# Side-chain edits in an antibody Fv modelled against Ly-6/uPAR domain-containing protein 2

The starting design was an antibody Fv whose model sat on the strands and loops of secreted Ly-6/uPAR domain-containing protein 2 from Vulpes, mainly through its VH domain. All structures and effects on binding described here were predicted from computer-built interfaces, and none was measured.

Target sequence: MRLLLGLLLAAALSLEPARALSCHQCKGFGGCLHPSTCPWGSNYCVSIATRVPFSVIDMPLVTKSCYSGCPDIATLGLGPHVSIVCCQFSLCNTD

Starting design: VH: QVQLVQSGSELKKPGASVKVSCKASEYKITDLIINWVKQAPGQGFEWMGWIETVLGKPTYAQGFTGRFVFSLDTSVSTAYLQISSLKAEDTATYYCANNGDYALAYWGQGTTVTVSS VL: DVVMTQTPPSLPVNPGEPASISCRSSQSLLNSDGNTLLHWYLQKPGQSPQLLIYKASDRFSGVPDRFSGSGSGTDFTLKISWVEAEDVGVYFCSQELQLPDTFGGGTKLEIK

In silico complex, binder last:
């Protein structure tokens, strides 16, 4: 019994409180803010701004999410109507 | 004007898989944000999540984090919803929809998935 | 999640009469930009939904001016100044302020 309790306590103590990255995860024209906890393994908060061709509002459609890595526009073959901003601390993907 | 054309309705047995397609016309799918919405027979709508189409990053609503997978094929301007291990409760019409300036302004015609023994 | 409560569930009307549909949210739908993220959709029989009103009061392109939306905070109304046969279907309100997007239970508009 004492060995089993010791193993359970050691397991609990080895579960460090993970500081899971938190990012804004949302969509909105001109921006958005919605705090959310990221899936494990995310190391960037990202904002993607896209000027959609059918919008009558002179504002980009912004999406925000958690990512593993920072995406590169040139590698993805994206046009000039897209911008990507990455950052690496919780809730940093503000407007 | 954005047009979203979905694949045809399907009859499936429990435990099977289904893959619903949503093809965008008039615009590249990378210019869109594709939302998926479930409507069970005689019921209202349940937002399942979206896929961000620049990077292909899916976001799932709480009840859709397991057997449901959103994906893209940008070479054919098509988004996909895959449902694995089908259950009777998955019987519904599934819509893809895109945002306008606000709201879900552009909807596909819907794909009815029927799961029966 | 934001709960959307819609009344009535069924609304029989005579052609040419006005109709009014109520939607209530469990919290304010006003965002930091001053926009109210409440939207109205119509699903005609056998069709996919179509957007009628966005941001509580703005008519979507092609929607007749007999449709109007009003309200603020948590209480919202869709009005049809006079009902036509083509207006038959189920009306849904929705909110876009917080994920997940959520919908009202619907109002079935019928011609008497």
């Amino acid at each position: 019994m004492r060995l089993l309790l010791g193993l359970l306590l050691a397991a609990a103590l080895s579960l460090e409180p993970a500081r899971a990255l938190s990012c804004h995860q949302c969509k909105g024209f001109g921006g958005c803010l919605h705090p959310s906890t990221c899936p494990w393994g995310s190391n960037y908060c990202v904002s993607i701004a896209t000027r959609v061709p059918f919008s009558v509002i002179d504002m980009p459609l912004v999406t925000k999410s958690c990512y593993s890595g920072c995406p590169d526009i040139a590698t993805l073959g994206l046009g000039p109507h897209v911008s990507i901003v990455c950052c690496q601390f919780s809730l940093c993907n503000t407007d | 004007q954005v047009q979203l054309v979905q694949s045809g309705s399907e009859l499936k047995k429990p435990g099977a898989s289904v893959k619903v397609s949503c093809k965008a016309s008039e615009y590249k799918i990378t210019d869109l944000i594709i939302n998926w919405v479930k409507q069970a027979p005689g019921q209202g709508f349940e937002w399942m999540g979206w896929i961000e189409t620049v990077l292909g990053k899916p976001t799932y609503a709480q009840g859709f984090t397991g057997r449901f997978v959103f994906s893209l094929d940008t070479s054919v301007s098509t988004a996909y919803l895959q449902i694995s291990s089908l259950k009777a409760e998955d019987t519904a019409t599934y819509y893809c929809a895109n945002n306008g300036d606000y709201a879900l302004a552009y909807w596909g015609q819907g794909t009815t998935v029927t799961v029966s023994s | 999640d934001v709960v959307m409560t819609q009344t009535p569930p069924s609304l029989p009307v005579n052609p040419g009469e006005p109709a009014s549909i109520s939607c209530r949210s469990s919290q304010s739908l006003l965002n930091s930009d001053g926009n109210t993220l409440l939207h109205w959709y119509l699903q005609k029989p056998g069709q996919s939904p179509q957007l009628l009103i966005y941001k509580a009061s703005d008519r979507f392109s092609g929607v007749p001016d007999r449709f109007s939306g009003s309200g603020s905070g948590t209480d919202f109304t869709l009005k049809i100044s006079w009902v036509e046969a083509e207006d038959v279907g189920v009306y849904f309100c929705s909110q876009e302020l917080q994920l997940p997007d959520t919908f009202g239970g619907g109002t079935k508009l019928e011609i008497k």

Numbering is sequential along each chain and follows no antibody scheme. Binder residues are marked VH or VL, and all others belong to the target.

CDR-H1 and CDR-H3 met the target loop from Pro53 to Ile57, with VH Val2, Tyr27, Leu32 and Tyr106 gathered around its Phe54. CDR-H2 lay against a largely nonpolar surface that included target Ile48, Tyr67 and Pro71. Target Lys27 was held by a hydrogen bond from VH Asn35 and by salt bridges with VL Glu96 and Asp101. Each mutant was made from, and compared with, the best design so far, called the parent sequence.

1. The first mutant changed VH Ile33 to Pro and VH Lys57 to Phe. The CDR-H1 isoleucine had rested on target Leu61 and Thr63, while the CDR-H2 lysine had touched Tyr67 and hydrogen-bonded to the Cys66 backbone. The mutant ranked higher and became the parent sequence. The proline kept the same partners, and the phenylalanine lay across target Ser65, Cys66 and Tyr67. CDR-H1 gained hydrogen bonds to target Thr50 and the Gly77 backbone, although VH Tyr27 and Tyr106 left Phe54. Proline may have stiffened its loop, and a flat ring may suit the exposed strand, but neither edit was tested alone.

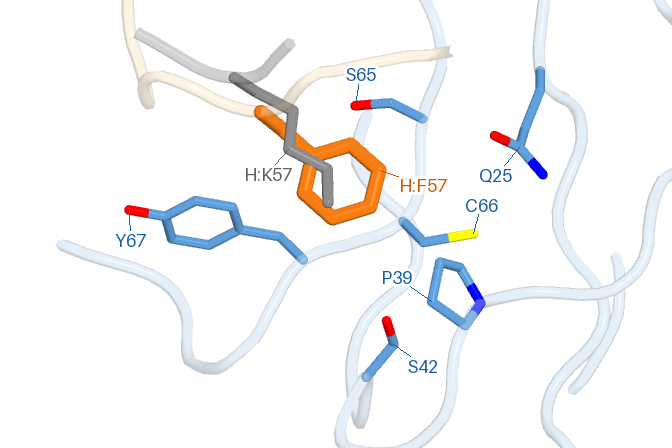
VH Lys57 to Phe near target Ser65, Cys66 and Tyr67, with the old side chain in gray, the new one in orange and target residues in blue. Only one of the repeated predictions is pictured each time, with dashes for its possible hydrogen bonds; the discussion ignores those that don't recur across predictions.

2. Two CDR-H2 edits were combined, VH Leu55 to Val and VH Phe57 to Tyr. The leucine had contacted target Val46, Ile48, Tyr67 and Pro71, with a backbone hydrogen bond to Tyr67, and the phenylalanine had covered Ser65 to Tyr67. This pair ranked lower and was dropped. Valine lost Val46 and the backbone bond, while tyrosine exchanged the Ser65 contact for a hydrogen bond to the Cys66 backbone. The recently gained CDR-H1 hydrogen bonds also disappeared, so a small change in seating may have mattered more than either side chain.

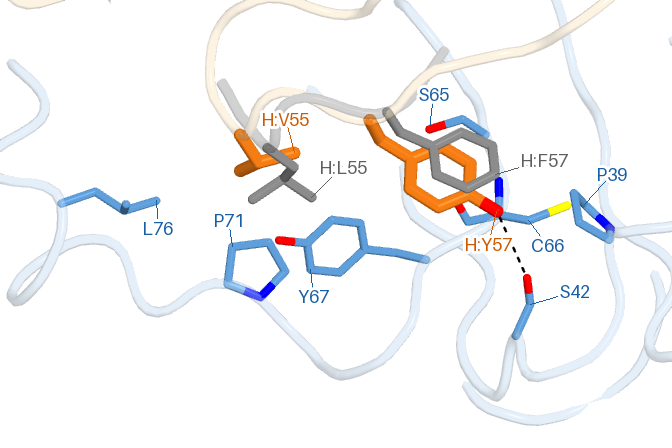
VH Leu55 to Val and VH Phe57 to Tyr, with target Ser65, Cys66, Tyr67 and Pro71.

3. VH Leu55 to Ile was made on its own, again replacing the leucine that lay on target Val46, Ile48, Tyr67 and Pro71. It ranked below the parent sequence, which was retained. The Fv shifted, bringing the isoleucine against target Leu76, Leu78 and Ile84 and breaking the CDR-H1 bonds to Thr50 and Gly77. Isoleucine branches closer to the backbone than leucine does, and with these neighbours that shape apparently did not fit the original seat.

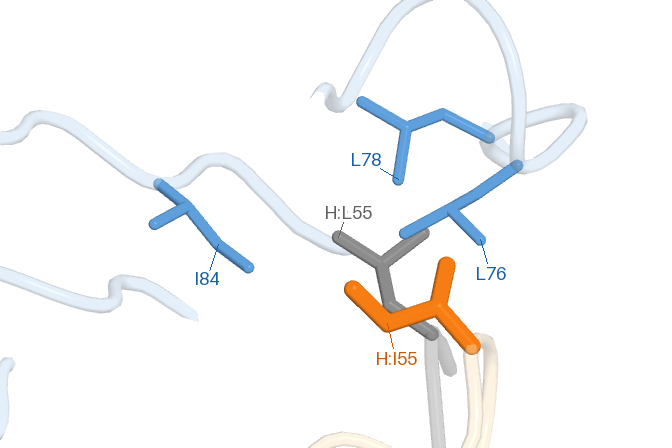
VH Leu55 to Ile beside target Leu76, Leu78 and Ile84, with the old binder laid onto the new pose.

4. In CDR-H1, the edit VH Leu32 to Gly removed a side chain that had pressed against target Val52 and Pro53. The result ranked lower and was set aside. The Fv could no longer be placed reliably, so no new contacts could be assigned. Glycine probably left a gap against this nonpolar loop and made CDR-H1 more flexible.

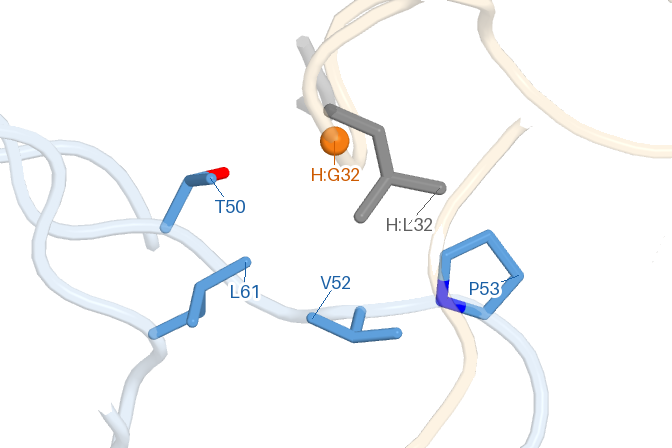
VH Leu32 to Gly, with target Thr50, Val52, Pro53 and Leu61.

5. The next edit, VL Leu99 to Gln, replaced a CDR-L3 residue that only grazed target Gln25 and Cys26. A higher rank made this mutant the parent sequence. The glutamine settled against Cys26 and VH Pro33 reached target Lys27, while CDR-H3 gave up packing on Leu61 and Ser55. A polar amide plausibly suited this edge of the interface better than a poorly buried leucine.

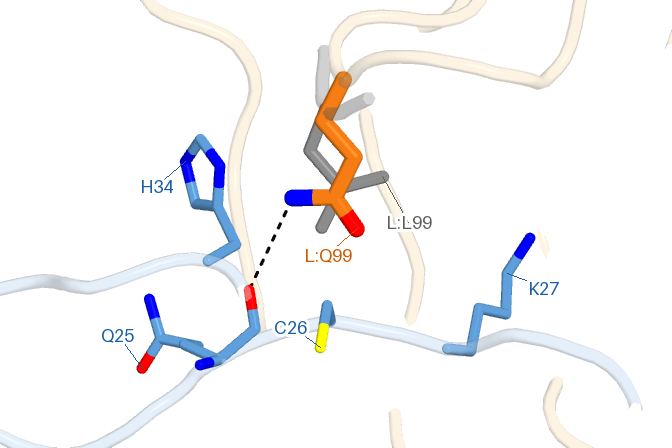
VL Leu99 to Gln, with target Gln25, Cys26, Lys27 and His34.

6. VH Asn99 to Arg was paired with VL Tyr54 to Phe. The CDR-H3 asparagine had lain against target Lys27 and hydrogen-bonded to it, whereas the framework tyrosine had only brushed Val56 and Ile57. The mutant ranked far lower and was rejected. Its model gave no dependable placement of the Fv. A large positive side chain beside Lys27 was the likelier cause, although the edits were not separated.

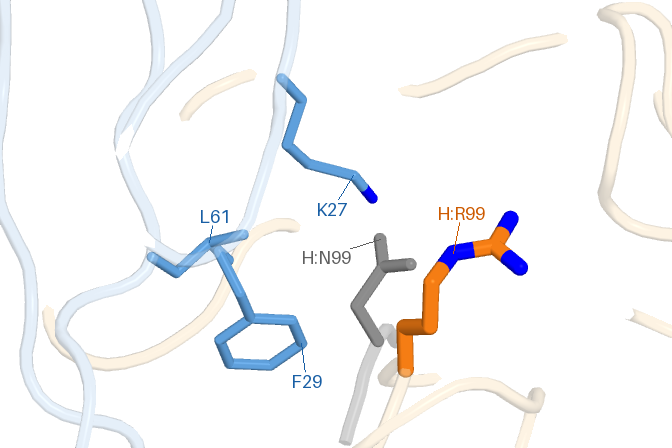
VH Asn99 to Arg, with target Lys27, Phe29 and Leu61.

7. This mutant carried VH Leu55 to Gln and VH Thr59 to Ser, both in CDR-H2. The leucine had occupied the patch formed by target Val46, Ile48, Tyr67 and Pro71, and the threonine had made slight contact with Gln25. It ranked lower, leaving the parent sequence unchanged. Glutamine kept Tyr67 and Pro71 and reached Leu76, but lost Val46 and Ile48. Serine had no lasting contact, and the salt bridge from VL Glu96 to target Lys27 was lost. An amide may be poorly suited to that nonpolar patch, though the serine could also have contributed.

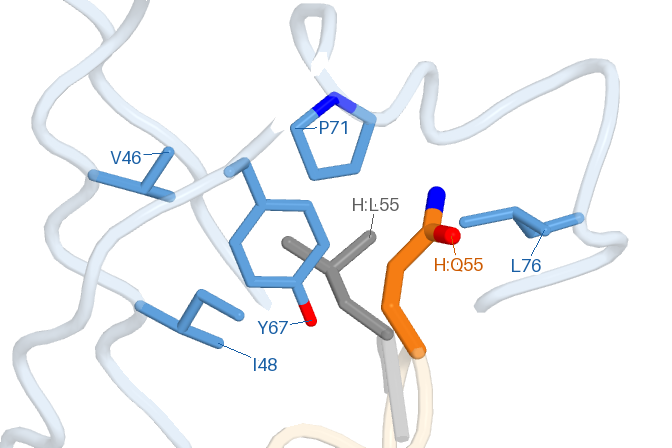
VH Leu55 to Gln, with target Val46, Ile48, Tyr67, Pro71 and Leu76.

8. VH Gly100 to Asp added a side chain at a point where CDR-H3 had passed lightly over target Phe29 and Val52. The parent sequence ranked higher than this mutant and was kept. The new aspartate hydrogen-bonded to target Ser55, but neighbouring VH Asp101 lost its own bond to that serine, and VH Leu32 came off Pro53. The edit thus only exchanged one hydrogen bond for another, and it probably crowded a place where the two loops pass closely.

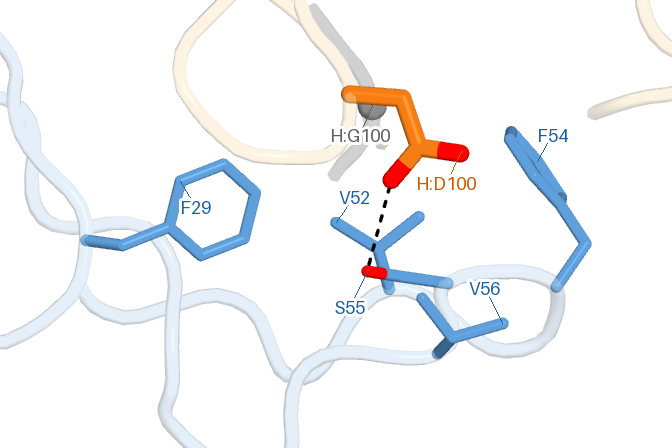
VH Gly100 to Asp, with target Phe29, Val52, Phe54 and Ser55.

9. VH Leu55 to Ala and VH Phe57 to Leu were introduced together. The original leucine had touched target Val46, Ile48, Tyr67 and Pro71, and the phenylalanine had by then spanned Gln25, Pro39, Ser65 and Cys66. The ranking was about the same, and neither edit was carried forward. Alanine retained only Pro71, but the new leucine moved onto Val46, Tyr67 and Pro71. One position appeared to compensate for the other, suggesting that nonpolar cover of the patch mattered more than which residue supplied it.

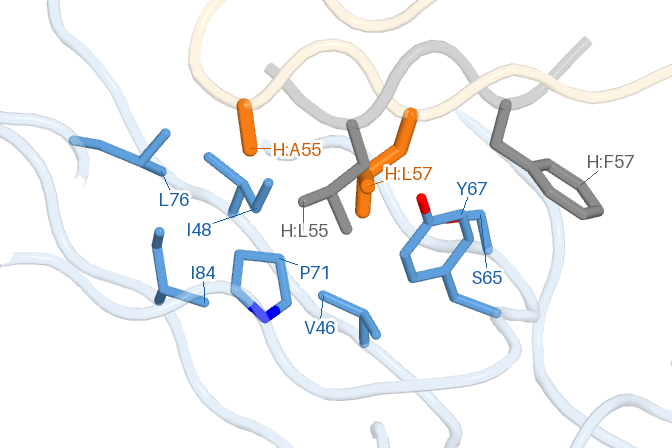
VH Leu55 to Ala and VH Phe57 to Leu, with target Val46, Ile48, Tyr67 and Pro71.

10. In CDR-L3, VL Gln98 to Asp altered a residue that had no persistent contact with the target in the parent sequence. The mutant ranked higher and was adopted. The aspartate made only a glancing contact with target His34. Negative charge near His34 and Lys27 may have been favorable, but the contacts did not explain the gain.

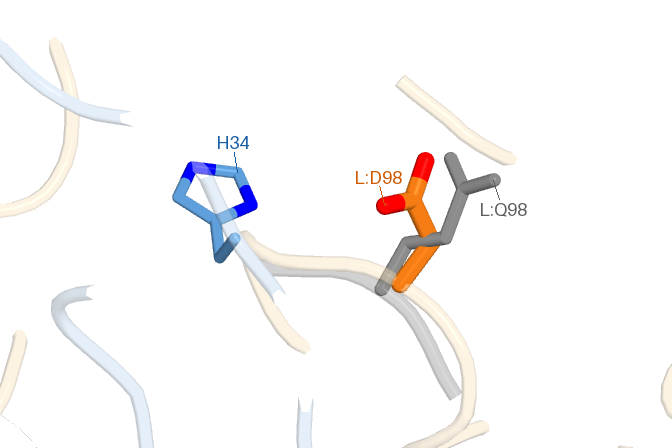
VL Gln98 to Asp, with target His34.

11. The edit VH Trp50 to Asp replaced a large CDR-H2 ring that had stretched across target Cys26, Lys27 and Thr63. This design ranked lower and went no further. Aspartate formed a salt bridge with Lys27, but the tryptophan's packing was gone, VH Pro33 left Lys27, and VH Phe57 left Gln25 and Pro39. Since the lysine already had polar partners, an added charge probably could not repay the loss of a broad packing surface.

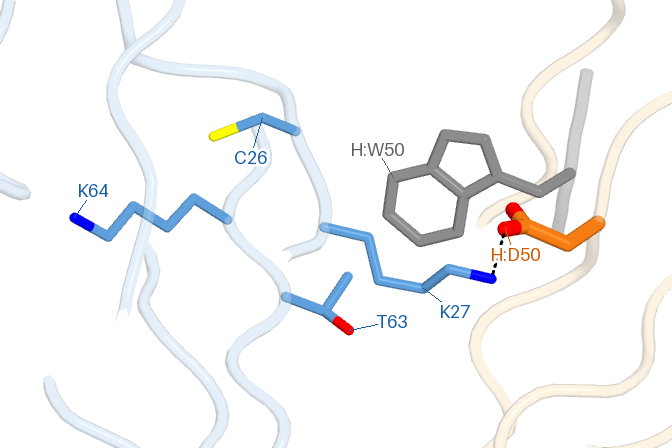
VH Trp50 to Asp, with target Cys26, Lys27 and Thr63.

12. VH Phe57 to Trp enlarged the ring that lay on target Gln25, Pro39, Ser65 and Cys66. The two designs ranked about level, so the phenylalanine stayed. Tryptophan hydrogen-bonded to Gln25 and covered Pro39, Ser65, Cys66 and Tyr67. The site seemed open enough to accept a larger ring without rewarding it.

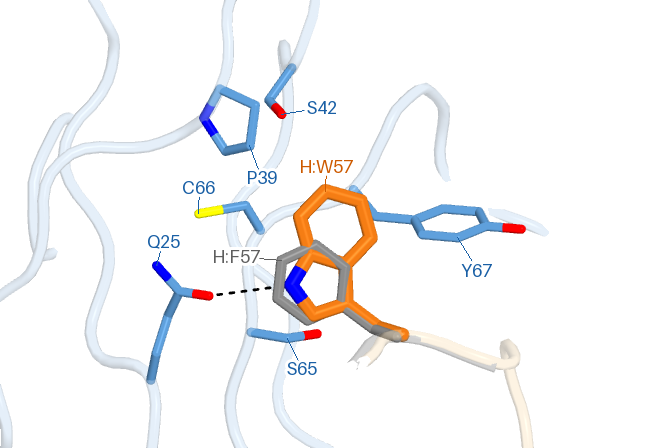
VH Phe57 to Trp, with target Gln25, Pro39, Ser65, Cys66 and Tyr67.

13. VH Tyr27 to Phe was combined with VH Gly100 to Leu. The CDR-H1 tyrosine had rested on target Pro53, and the glycine had skimmed Phe29, Val52 and Ser55. The combination ranked far lower and was discarded. Both new side chains met target Phe54, and the leucine also touched Ser55, but CDR-H1 lost Pro53 and its hydrogen bonds to Thr50 and Gly77. As in mutant 8, a side chain at VH position 100 may have displaced the target loop, although an effect of the missing tyrosine hydroxyl could not be excluded.

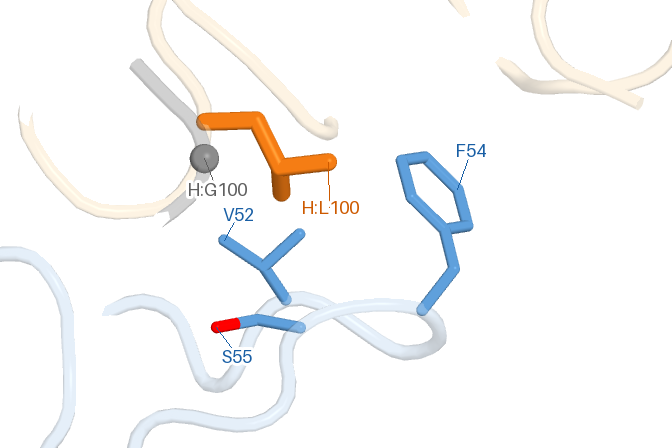
VH Gly100 to Leu, with target Val52, Phe54 and Ser55.

14. The CDR-H2 edits VH Glu52 to Asn and VH Leu55 to Ile were made together. The glutamate had lain against target Ile48 and Thr63 without a hydrogen bond, and the leucine against Ile48, Tyr67 and Pro71. This mutant ranked far higher and took over as the parent sequence. Asparagine hydrogen-bonded to Thr63 and Ser65, while isoleucine kept the leucine's partners and added a backbone hydrogen bond to Tyr67. CDR-H1 reseated, giving up Thr50 and Gly77, as VH Tyr27 and Leu32 met target Phe54 and VH Asp31 bonded to His81. Replacing an unpaired charge with a well-bonded amide plausibly helped, especially as isoleucine alone had ranked lower in an earlier background. Asparagine was not tested alone, however, and the two may have acted jointly.

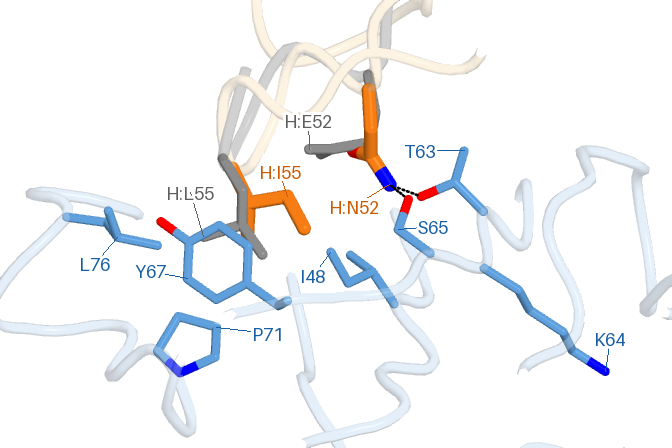
VH Glu52 to Asn and VH Leu55 to Ile, with target Ile48, Thr63, Ser65, Tyr67 and Pro71.

15. VH Tyr27 to Arg was accompanied by the reversion VH Ile55 to Leu. The tyrosine had packed against target Phe54, and the isoleucine against Ile48, Tyr67 and Pro71, with its backbone bonded to Tyr67. The rank fell steeply, and the parent sequence stood. Arginine hardly reached Phe54, and leucine kept the packing but not the backbone bond. VH Val2, Thr30 and Asp31 also lost target Phe54, Leu78 and His81, respectively. Weaker nonpolar cover of Phe54 was a likely factor, but the reversion may have shared in the loss.

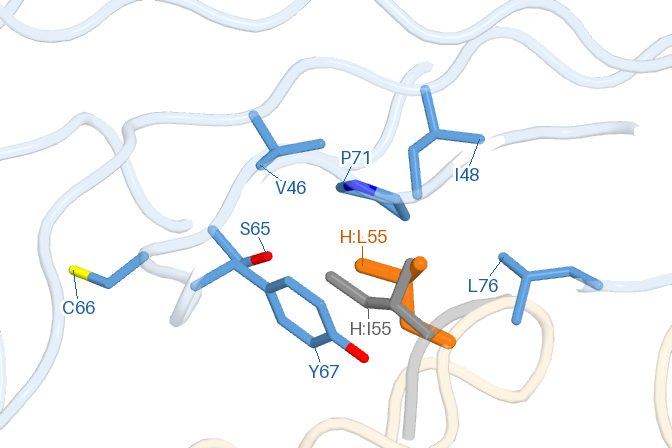
VH Ile55 to Leu, with target Ile48, Tyr67 and Pro71.

16. VH Leu32 to Phe put a ring in place of the CDR-H1 side chain that touched target Val52 and Phe54. It ranked far below the parent sequence and was not kept. The phenylalanine held Val52 but met Leu61 instead of Phe54. VH Val2 also left Phe54, and VH Asp31 lost its bond to His81. A new contact from VH Tyr102 to target Phe29 and a restored salt bridge from VL Glu96 to Lys27 did not compensate. Taken with the glycine result, this suggested a space that needed filling but was poorly shaped for a ring.

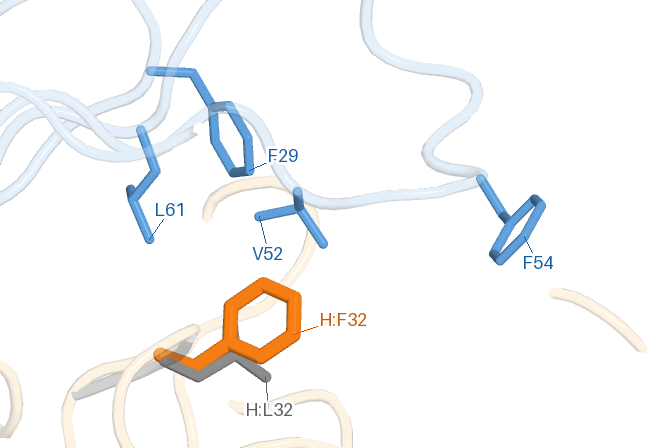
VH Leu32 to Phe, with target Phe29, Val52, Phe54 and Leu61.

The best design overall was mutant 14, which ranked far higher than the starting design and had a confidently predicted interface. It carried VH Ile33 to Pro, Glu52 to Asn, Leu55 to Ile and Lys57 to Phe, together with VL Gln98 to Asp and Leu99 to Gln.

Final design: VH: QVQLVQSGSELKKPGASVKVSCKASEYKITDLPINWVKQAPGQGFEWMGWINTVIGFPTYAQGFTGRFVFSLDTSVSTAYLQISSLKAEDTATYYCANNGDYALAYWGQGTTVTVSS VL: DVVMTQTPPSLPVNPGEPASISCRSSQSLLNSDGNTLLHWYLQKPGQSPQLLIYKASDRFSGVPDRFSGSGSGTDFTLKISWVEAEDVGVYFCSQELDQPDTFGGGTKLEIK

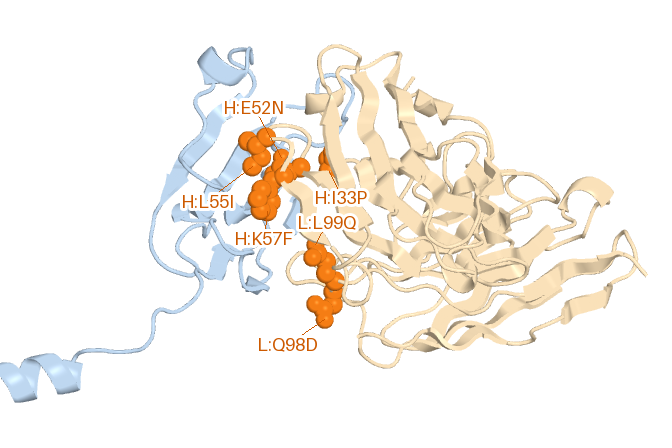
The whole final complex, with the target in pale blue, the binder in pale orange and the side chains that differ from the start as orange spheres.

Along the target's strands, the predictions favored a CDR-H2 that matched each surface in turn. A neutral amide at VH Asn52 bonded to target Thr63 and Ser65, nonpolar VH Ile55 covered Ile48, Tyr67 and Pro71, and a ring at VH position 57, either Phe or Trp, lay over Pro39 and Ser65 to Tyr67. The isoleucine was favored only in company with the asparagine. Around target Lys27, the preferred arrangement combined packing from VH Trp50 and Pro33 with hydrogen bonds from VH Asn35 and Asn99. Polar residues at VL positions 98 and 99 suited the edge near target Gln25 and His34.

At the target loop from Val52 to Ile57, the predictions favored VH Val2, Tyr27 and a medium-sized Leu32 around Phe54, with VH Gly100 leaving room and VH Asp101 bonding to Ser55. They argued against Gly or Phe at VH position 32, against adding a side chain at VH position 100, and against trading the VH Trp50 ring for a salt bridge. Less certainly, because those edits came in pairs, they also disfavored arginine facing target Lys27 or Phe54 and a polar side chain on the patch around Ile48.